The target is a lipocalin-like domain-containing protein from Flavobacteriaceae.

Target sequence: MNKKILFFLFGIVLLGCAKNNPEEQLEHLTGYWEIDRVEITEDSVINYKVNATVDYIEFDGEEGFRKKVKPQFDGSYKTSEDIEEISAQIENDSLRLHYKTPFDEWTETVISAEEDKFSVLNRDGKIYHYTKFTSLLDENEEEK

Starting nanobody, numbered sequentially along the chain: EVQLVESGGGLVQAGGSLRLSCVASGIDISDFITAWYRQPPGNERDWVATIFGGAEIYADSVKGRFTVSRDNAKNTLYLQMNSLEPEDTATYYCWDYFYRIWGQGTLVTVSS

A model of the two together, with the target as the first chain:
């Protein structure tokens, strides 16, 4: 009888009505991400269709970084020396990302994070939506 | 019916304080992103402050002077405004991200 999956799914509903688990959110953040849209208000949204650069995020535990990369036709990434250090903290049941560079510090709060998308509330009051970046070479490499 | 109703606006002298309230009905604001915006006369609507979970974030122009808070038992969002300046004159609106709804606004006038 393969009904145990149904019991696990029902057991989570009461805990996550407003947002998904912050620890689960953190598990999804490592990867290559491109900006999809920025919500300023309900009636003021900036949409992005083609991006020359992509955000690479990597976490080892609660410490990580973000940097801009440029995907190349051959599947490689051209990167820069500019790195934003990130410290992830869970506070009041929300995942906080504390960014640091030599010139600035700021915090973003994760609204949601799933395998192929995440959204953050930025210090500027806007909501930034990202989608997972996947190149043609990355799709073919999953088979290997 | 889902509704947000702002109150507490009025006329106040520069340097004064005012507390705005936003009462929600038909939704539970404790679960989601709720924010204050303001529209100065003849201008676009500007973001003021947002509360989400335990995070409180503020526009640079109000940081240190304004405090956003939430009373979940009363389903009410507050904006405490201190050290008010004439540039704070605006209609203040409450907004909920989940339901994508605005309140009707409450006018704050700060005289010099």
């Amino acid at each position: 009888m393969n009904k145990k999956i149904l019991f696990f799914l029902f057991g989570i509903v009461l805990l996550g009505c407003a947002k998904n688990n912050p620890e689960e959110q953190l598990e999804h953040l490592t990867g290559y991400w491109e900006i999809d849209r920025v919500e300023i208000t309900e009636d003021s949204v900036i949409n992005y269709k083609v991006n020359a650069t992509v955000d690479y995020i990597e976490f080892d535990g609660e410490e990580g970084f973000r940097k801009k990369v440029k995907p190349q036709f051959d599947g490689s990434y051209k990167t820069s020396e500019d790195i934003e250090e990130i410290s992830a903290q869970i506070e009041n049941d929300s995942l906080r990302l504390h960014y640091k560079t030599p010139f600035d510090e700021w915090t973003e709060t994760v609204i949601s994070a799933e395998e192929d998308k995440f959204s953050v509330l930025n210090r500027d009051g806007k909501i930034y939506h990202y989608t997972k970046f996947t190149s043609l070479l990355d799709e073919n490499e999953e088979e290997k | 019916e889902v509704q947000l109703v702002e109150s507490g606006g009025g006329l106040v002298q520069a340097g004064g304080s005012l507390r705005l309230s936003c009462v929600a009905s038909g939704i539970d604001i404790s679960d989601f992103i709720t924010a204050w915006y303001r529209q100065p006369p003849g201008n676009e609507r500007d973001w003021v402050a947002t509360i989400f979970g335990g995070a409180e974030i503020y526009a640079d122009s109000v940081k240190g002077r304004f405090t956003v808070s939430r009373d979940n038992a009363k389903n009410t969002l507050y904006l405490q405004m201190n050290s008010l300046e004439p540039e704070d004159t605006a209609t203040y609106y409450c907004w909920d991200y989940f339901y994508r709804i605005w309140g009707q606004g409450t006018l704050v006038t700060v005289s010099s």

Every structure and binding effect here is a computer prediction, and none is a measurement.

## Candidate 1

We begin with D31->S, in the binder's CDR1. Compared with the starting design, its predicted binding is better. Neither aspartate nor serine holds a steady contact with the target, so the contacts don't explain the gain. Shedding a negative charge may help against an acidic target, but that is only an inference. This candidate becomes the parent, the design we build on and compare against.

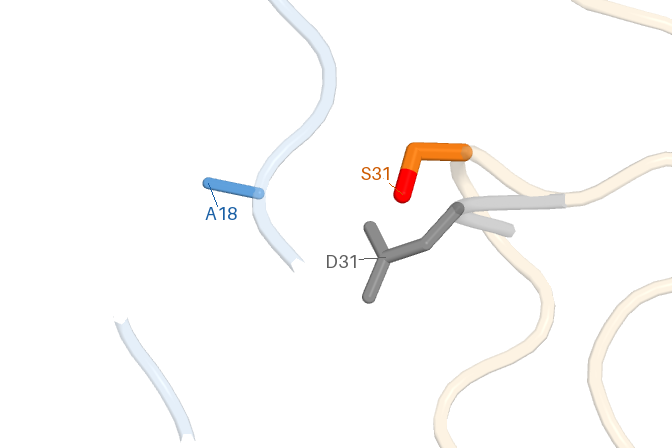
D31->S near target A18, with the old side chain in gray, the new one in orange and the target in blue. Here and below, any dashes link polar atoms that lie close in one sampled model; some don't hold up in repeat predictions, and the text doesn't count them.

## Candidate 2

Against the target, the A55->V + R100->K form is predicted to perform better than the parent. In CDR2, alanine only grazes target R96 and T109, whereas the larger valine rests against R96. In CDR3, lysine keeps arginine's salt bridge to target E39 but gives up its contact with E42.

The neighbors adjust too. The backbone of binder G54 gains a hydrogen bond to target N92, and binder Y97 trades its hydrogen bond with E39 for one with the backbone of target G125. A snugger CDR2 may be the reason, though we can't divide the credit. Both replacements carry forward.

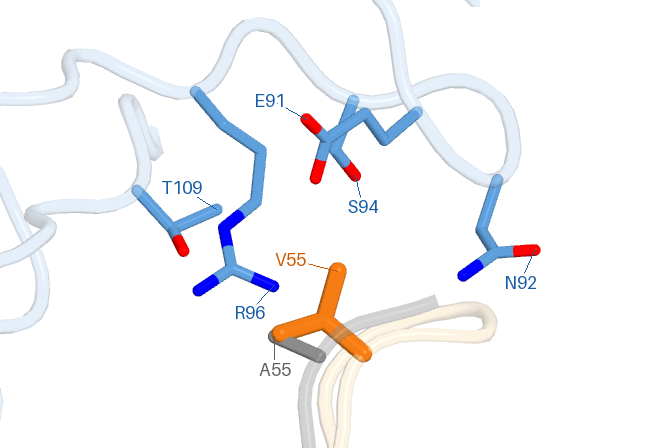
A55->V with target N92, R96 and T109.

## Candidate 3

With T50->Y + Y97->K, the modelled interaction suffers badly. In the parent, T50 in CDR2 sits against target L121, while Y97 in CDR3 covers target I127 and hydrogen-bonds to the G125 backbone. The candidate yields no reliable bound structure, so we have no new contacts to read. Crowding at 50 or the loss of a ring at 97 could be responsible. The parent stays.

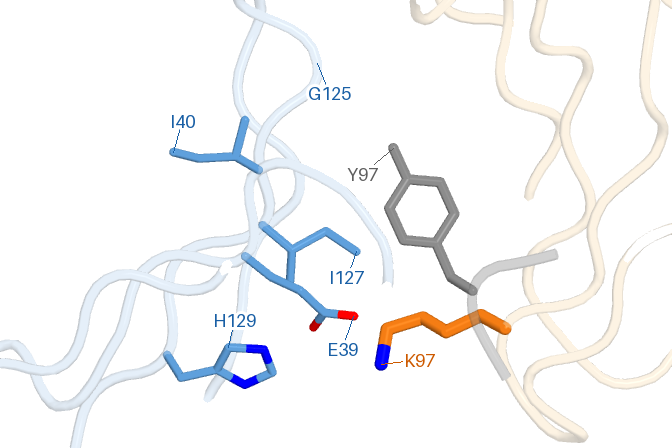
Y97->K with target E39, I40, G125 and I127.

## Candidate 4

The G54->A + Y97->W + F98->D variant gains predicted affinity. In CDR2, glycine's backbone hydrogen bond to target N92 gives way to packing by alanine against that residue. In CDR3, tryptophan loses tyrosine's bond to G125, but its broader ring spans target E39, I40 and T41 as well as I127. Position 98 has no lasting contact either way. Wider coverage of the target's strands is a plausible explanation, although no replacement is tested alone. All three enter the parent.

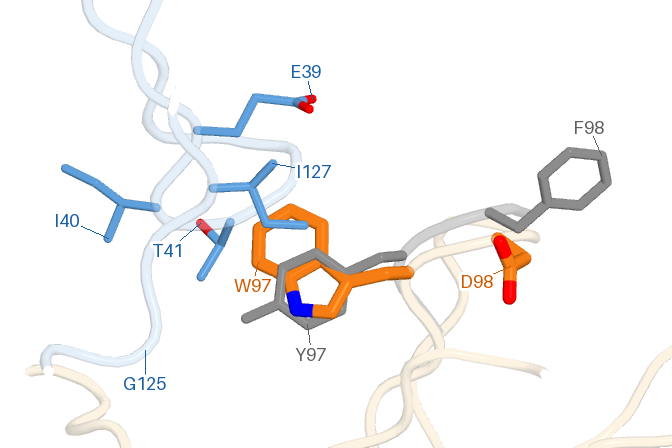
Y97->W and F98->D with target E39, I40, T41 and I127.

## Candidate 5

We compare D28->T with the parent, and its computed binding is about the same. This CDR1 position makes no stable contact with the target before or after. So removing a negative charge from the binder is evidently not enough in itself, and we keep D28.

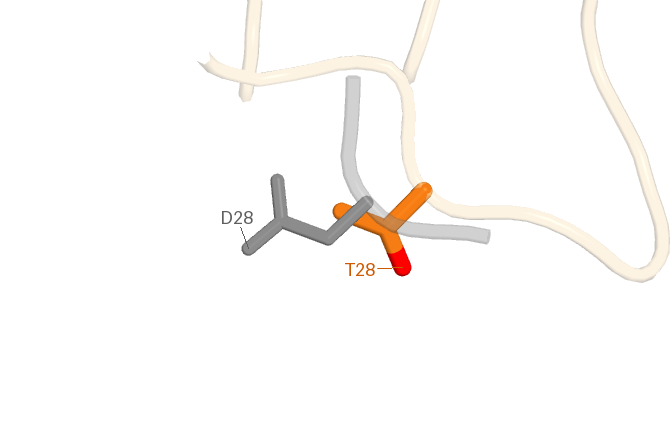
D28->T, with no target residue close enough to be drawn.

## Candidate 6

The F32->N + I57->V + W97->Y form is expected to perform on a par with the parent. Position 32, in CDR1, stays out of the interface. In CDR2, valine keeps isoleucine's contact with target L121 and adds R123. Tyrosine at 97 covers less than tryptophan, retaining I127, but it hydrogen-bonds to the backbones of target I40 and G125. Those bonds may make up for the lost surface, or the replacements may offset one another. None is kept.

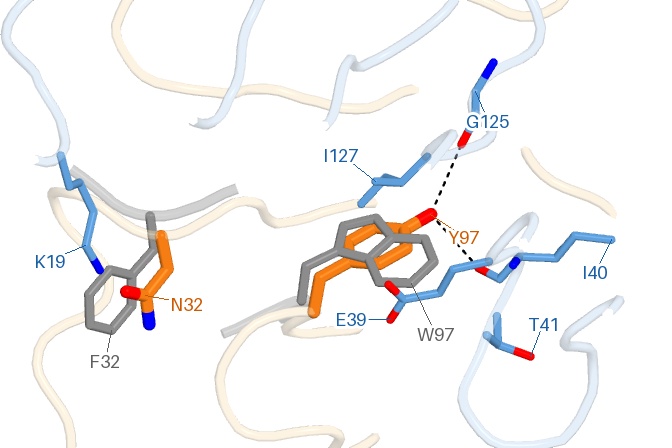
W97->Y and F32->N with target K19, I40, G125 and I127.

## Candidate 7

For I33->Y + I57->L, the predicted interaction suffers greatly. In CDR1, isoleucine lies against target I111, and tyrosine reaches both I111 and I127. Leucine at 57 still meets target L121, but binder T50 loses its hold on that residue. Perhaps the bulkier ring or the differently branched leucine props the surfaces apart. The parent stands.

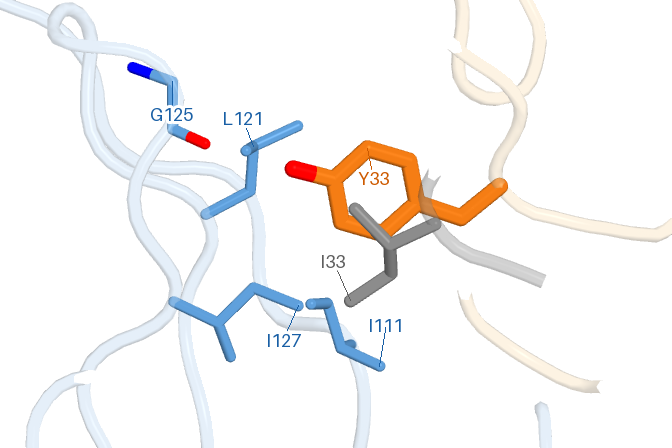
I33->Y with target I111, L121 and I127.

## Candidate 8

The V55->R + I57->V + K100->W variant loses a great deal of predicted affinity, and it cannot be placed on the target with confidence. The parent has V55 against target R96, I57 against L121 and K100 paired with E39. Arginine at 55 would bring one positive charge up to another, and tryptophan cannot form a salt bridge. These are likelier culprits than V57, which appears in the neutral sixth candidate. We keep the parent.

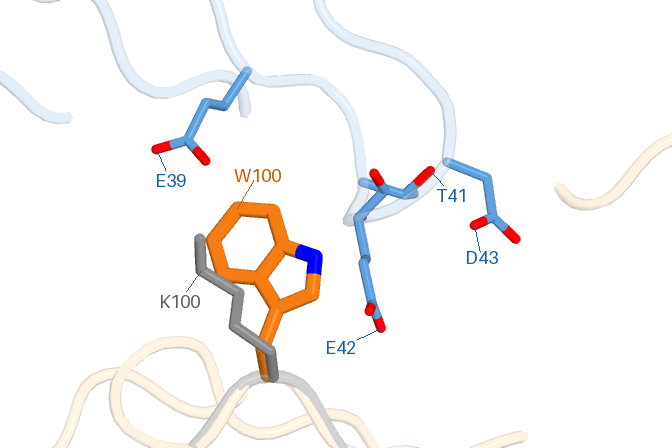
K100->W, laid onto the parent's pose, with target E39, T41 and E42.

## Candidate 9

Next we weigh S31->G + F52->G + A54->R against the parent, and its computed binding is far worse. No dependable complex emerges. In the parent, S31 just brushes target K19, F52 in CDR2 covers T109 and I111, and A54 sits against N92. Glycine at 52 removes a whole ring from a largely nonpolar patch, and arginine may be too long for position 54. Either could do the damage, and all three replacements are dropped.

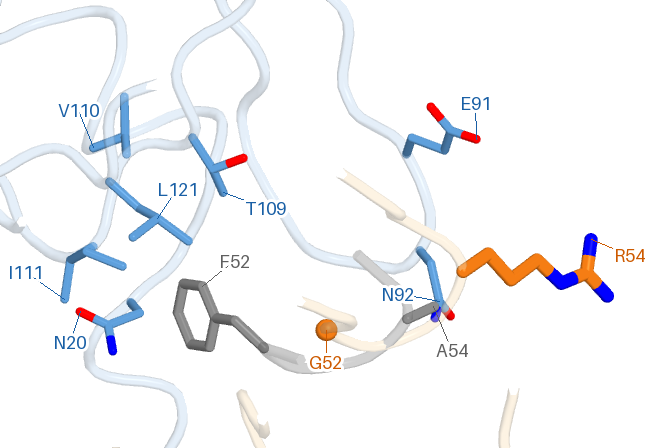
F52->G and A54->R with target N92, T109 and I111.

## Candidate 10

The I33->F + I57->F + Y58->E form is predicted to perform far worse than the parent. Phenylalanine at 33 extends from target I111 to L121 and I127, and phenylalanine at 57 adds R123 to L121. Next door in CDR2, glutamate loses tyrosine's faint touch on R123.

Notice that binder T50 again parts from L121, as in the seventh candidate, which also has a ring at 33. Large side chains here may reach more residues while spoiling the fit beside them. The parent remains.

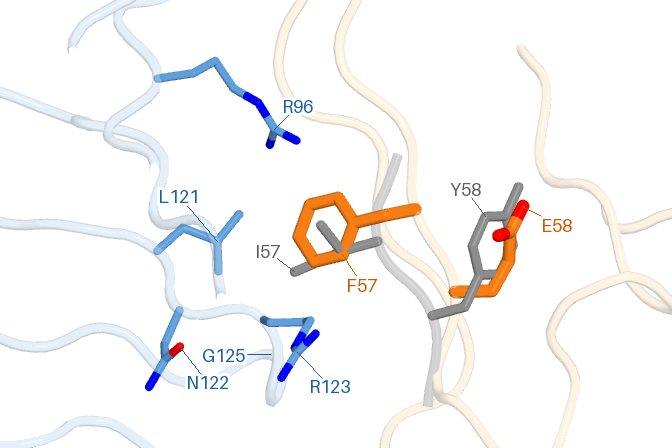
I57->F and Y58->E with target R96, L121 and R123.

## Candidate 11

With F52->Y + I57->V + K100->R, the modelled interaction suffers severely. Tyrosine still covers target T109 and I111, and arginine keeps the salt bridge to E39. But the binder shifts on the target, and position 57 now meets R123 in place of L121. Since V57 and R100 each occur in designs that fare reasonably, suspicion falls on the added hydroxyl at 52, or on the combination. Nothing carries forward.

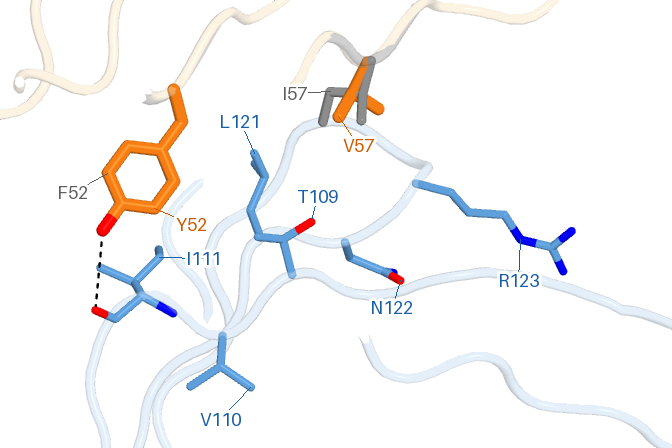
F52->Y and I57->V, with the parent laid onto the new pose, near target T109, I111, L121 and R123.

## Candidate 12

The S31->G + I57->K variant shows a steep loss of predicted affinity, with no trustworthy binding mode. S31 only skims target K19 in the parent, whereas I57 rests on L121. Lysine would put a charge against that leucine and near target R123, which seems the likelier problem, though glycine is not cleared. The parent holds.

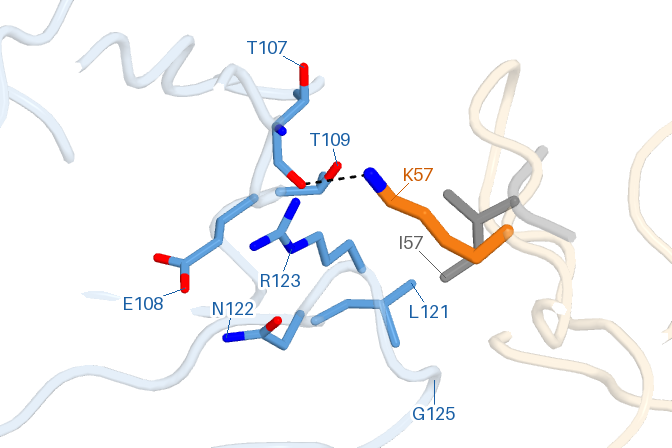
I57->K with target L121, N122 and R123.

## Candidate 13

We set T50->V against the parent, and its predicted binding is far worse. Valine is about threonine's size and still touches target L121. Binder W47, in the framework, even gains a hydrogen bond to the target D124 backbone, and binder I57 gains contact with R123. These contacts don't account for the loss. The replacement swaps a hydroxyl for a methyl, so we infer that the hydroxyl matters, and T50 stays.

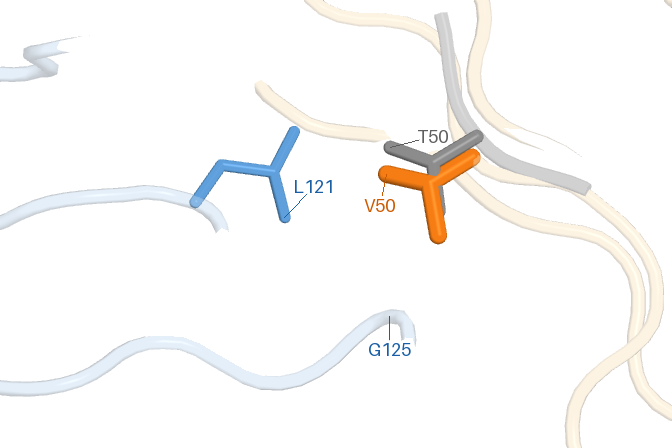
T50->V with target L121 and G125.

## Candidate 14

The T50->E form is expected to perform much worse than the parent. Where threonine fits against target L121, glutamate gives no convincing complex at all. A longer, charged side chain is probably costly to bury beside a leucine, so polarity alone seems no substitute for threonine. We discard it.

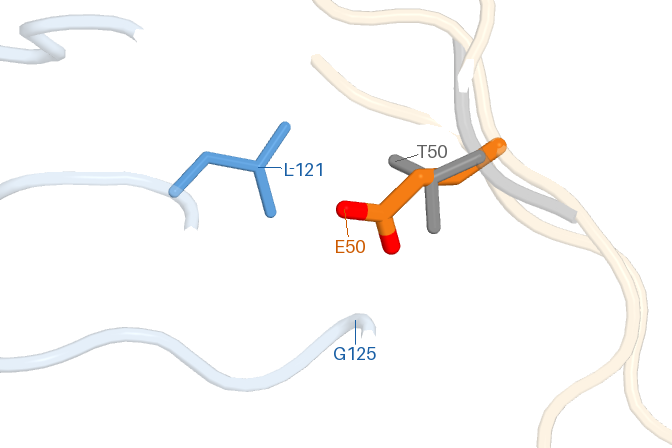
T50->E, laid onto the parent's pose, with target L121 and G125.

## Candidate 15

With A54->S + I57->S, the computed interaction suffers heavily, and the binder's placement becomes uncertain. In the parent, these CDR2 residues lie against target N92 and L121, respectively. Both nonpolar side chains become polar, and position 57 also shrinks. Uncovering L121 is a reasonable explanation, but we can't separate the two effects. The parent is unchanged.

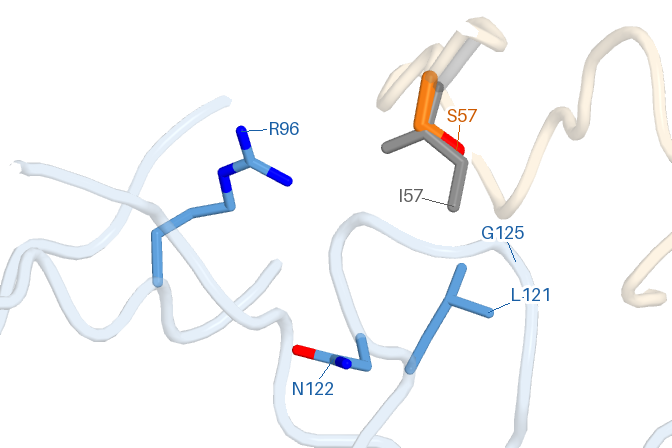
I57->S with target R96, L121 and G125.

## Candidate 16

The G53->N variant gains predicted affinity. Glycine at this CDR2 position has no persistent contact with the target. Asparagine forms hydrogen bonds to the backbone of target D93, in a loop, and to the adjoining S94. Its short amide can both donate and accept hydrogen bonds, which suits this polar spot. The replacement comes alone, so it earns the credit and joins the parent.

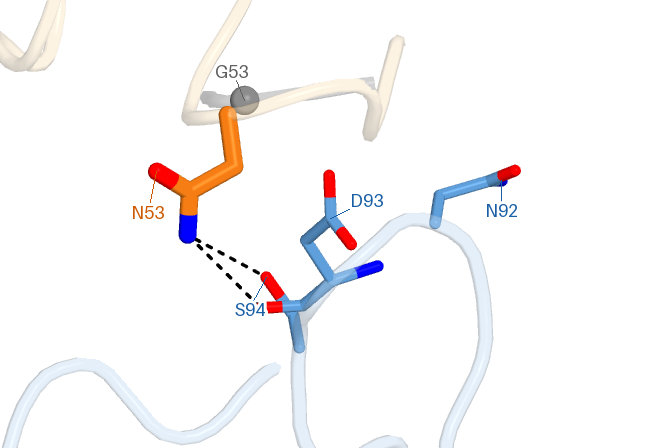
G53->N with target N92, D93 and S94.

## Candidate 17

Now I33->T + N53->Y + Y58->R is compared with the new parent, and its modelled binding is far worse. Threonine at 33 loses target I111, tyrosine at 53 loses the bonds to D93 and S94, and arginine at 58 loses the light contact with R123. The binder moves, and its framework Y37 no longer hydrogen-bonds to the target I40 backbone. With several anchors gone at once, we can't blame just one. The parent stays.

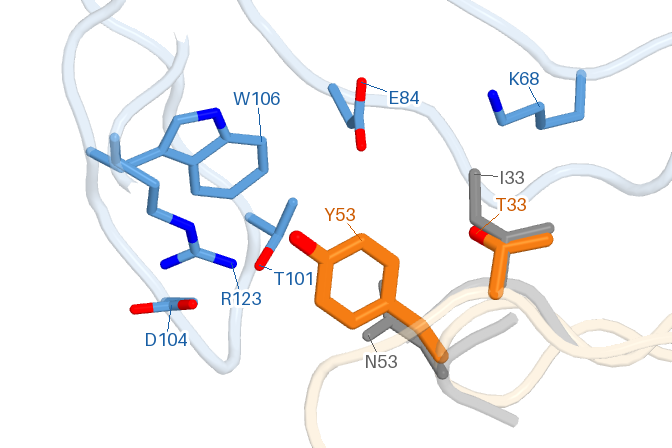
N53->Y and I33->T, with the parent laid onto the new pose, near target K68, E84, W106 and R123.

## Candidate 18

Against the target, the T50->F form is predicted to perform far worse than the parent. The ring keeps threonine's contact with target L121 and reaches G125, but binder W97 loses touch with target T41. The extra bulk may lever the binder away. Taken with valine and glutamate, this suggests that the site needs both threonine's small size and its neutral hydroxyl. We retain T50.

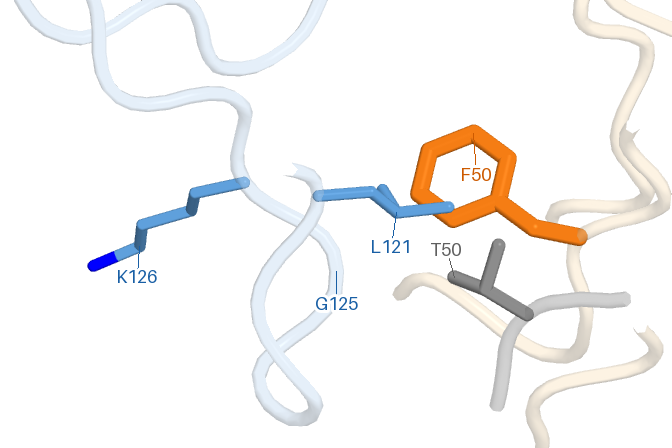
T50->F with target L121, G125 and K126.

## What this target wants

The best design overall is the sixteenth candidate, which carries D31->S + G53->N + G54->A + A55->V + Y97->W + F98->D + R100->K. It is predicted to bind far better than the starting design, with a confidently modelled interface.

Final sequence: EVQLVESGGGLVQAGGSLRLSCVASGIDISSFITAWYRQPPGNERDWVATIFNAVEIYADSVKGRFTVSRDNAKNTLYLQMNSLEPEDTATYYCWDWDYKIWGQGTLVTVSS

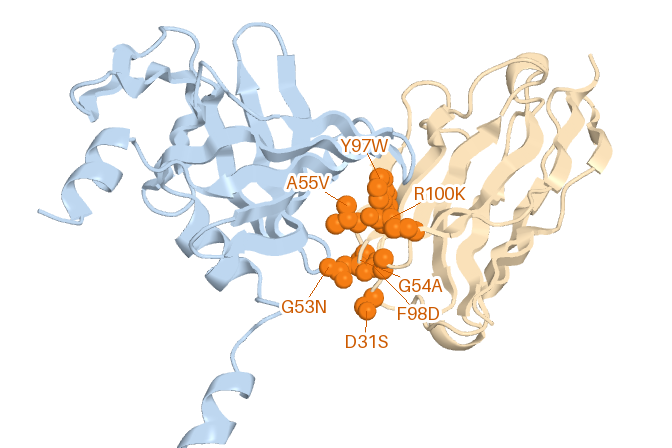
The final complex, with the target in pale blue, the binder in pale orange and the side chains that differ from the start as orange spheres.

The predictions favor a closely fitted, mostly nonpolar center. Binder I33 and F52 cover target I111, with F52 also on T109, while T50 and I57 share target L121. Threonine at 50 is the clearest preference, since each lone substitute causes a large predicted loss. The evidence for isoleucine at 33, phenylalanine at 52 and a branched nonpolar residue at 57 is less direct, because those positions change only in combinations.

At the CDR2 tip, they favor compact side chains: asparagine at 53 to bond with target D93 and S94, alanine at 54 against N92, and valine at 55 against R96. In CDR3, they favor an aromatic ring at 97 over target I127 and a positive charge at 100 facing E39. Serine at 31 also helps, for reasons the contacts don't reveal.

Several unchanged binder residues complete the interface. Y37 bonds to the target I40 backbone and touches T41, W47 lies against D124 and G125, and W95 and W102 both meet T41.

The predictions disfavor added bulk at 33 or 50, charged or small polar side chains facing target L121, and arginine at 54 or 55, although only the changes at 50 are tested alone. Above all, they favor preserving the central fit and adding well-matched contacts at its edge.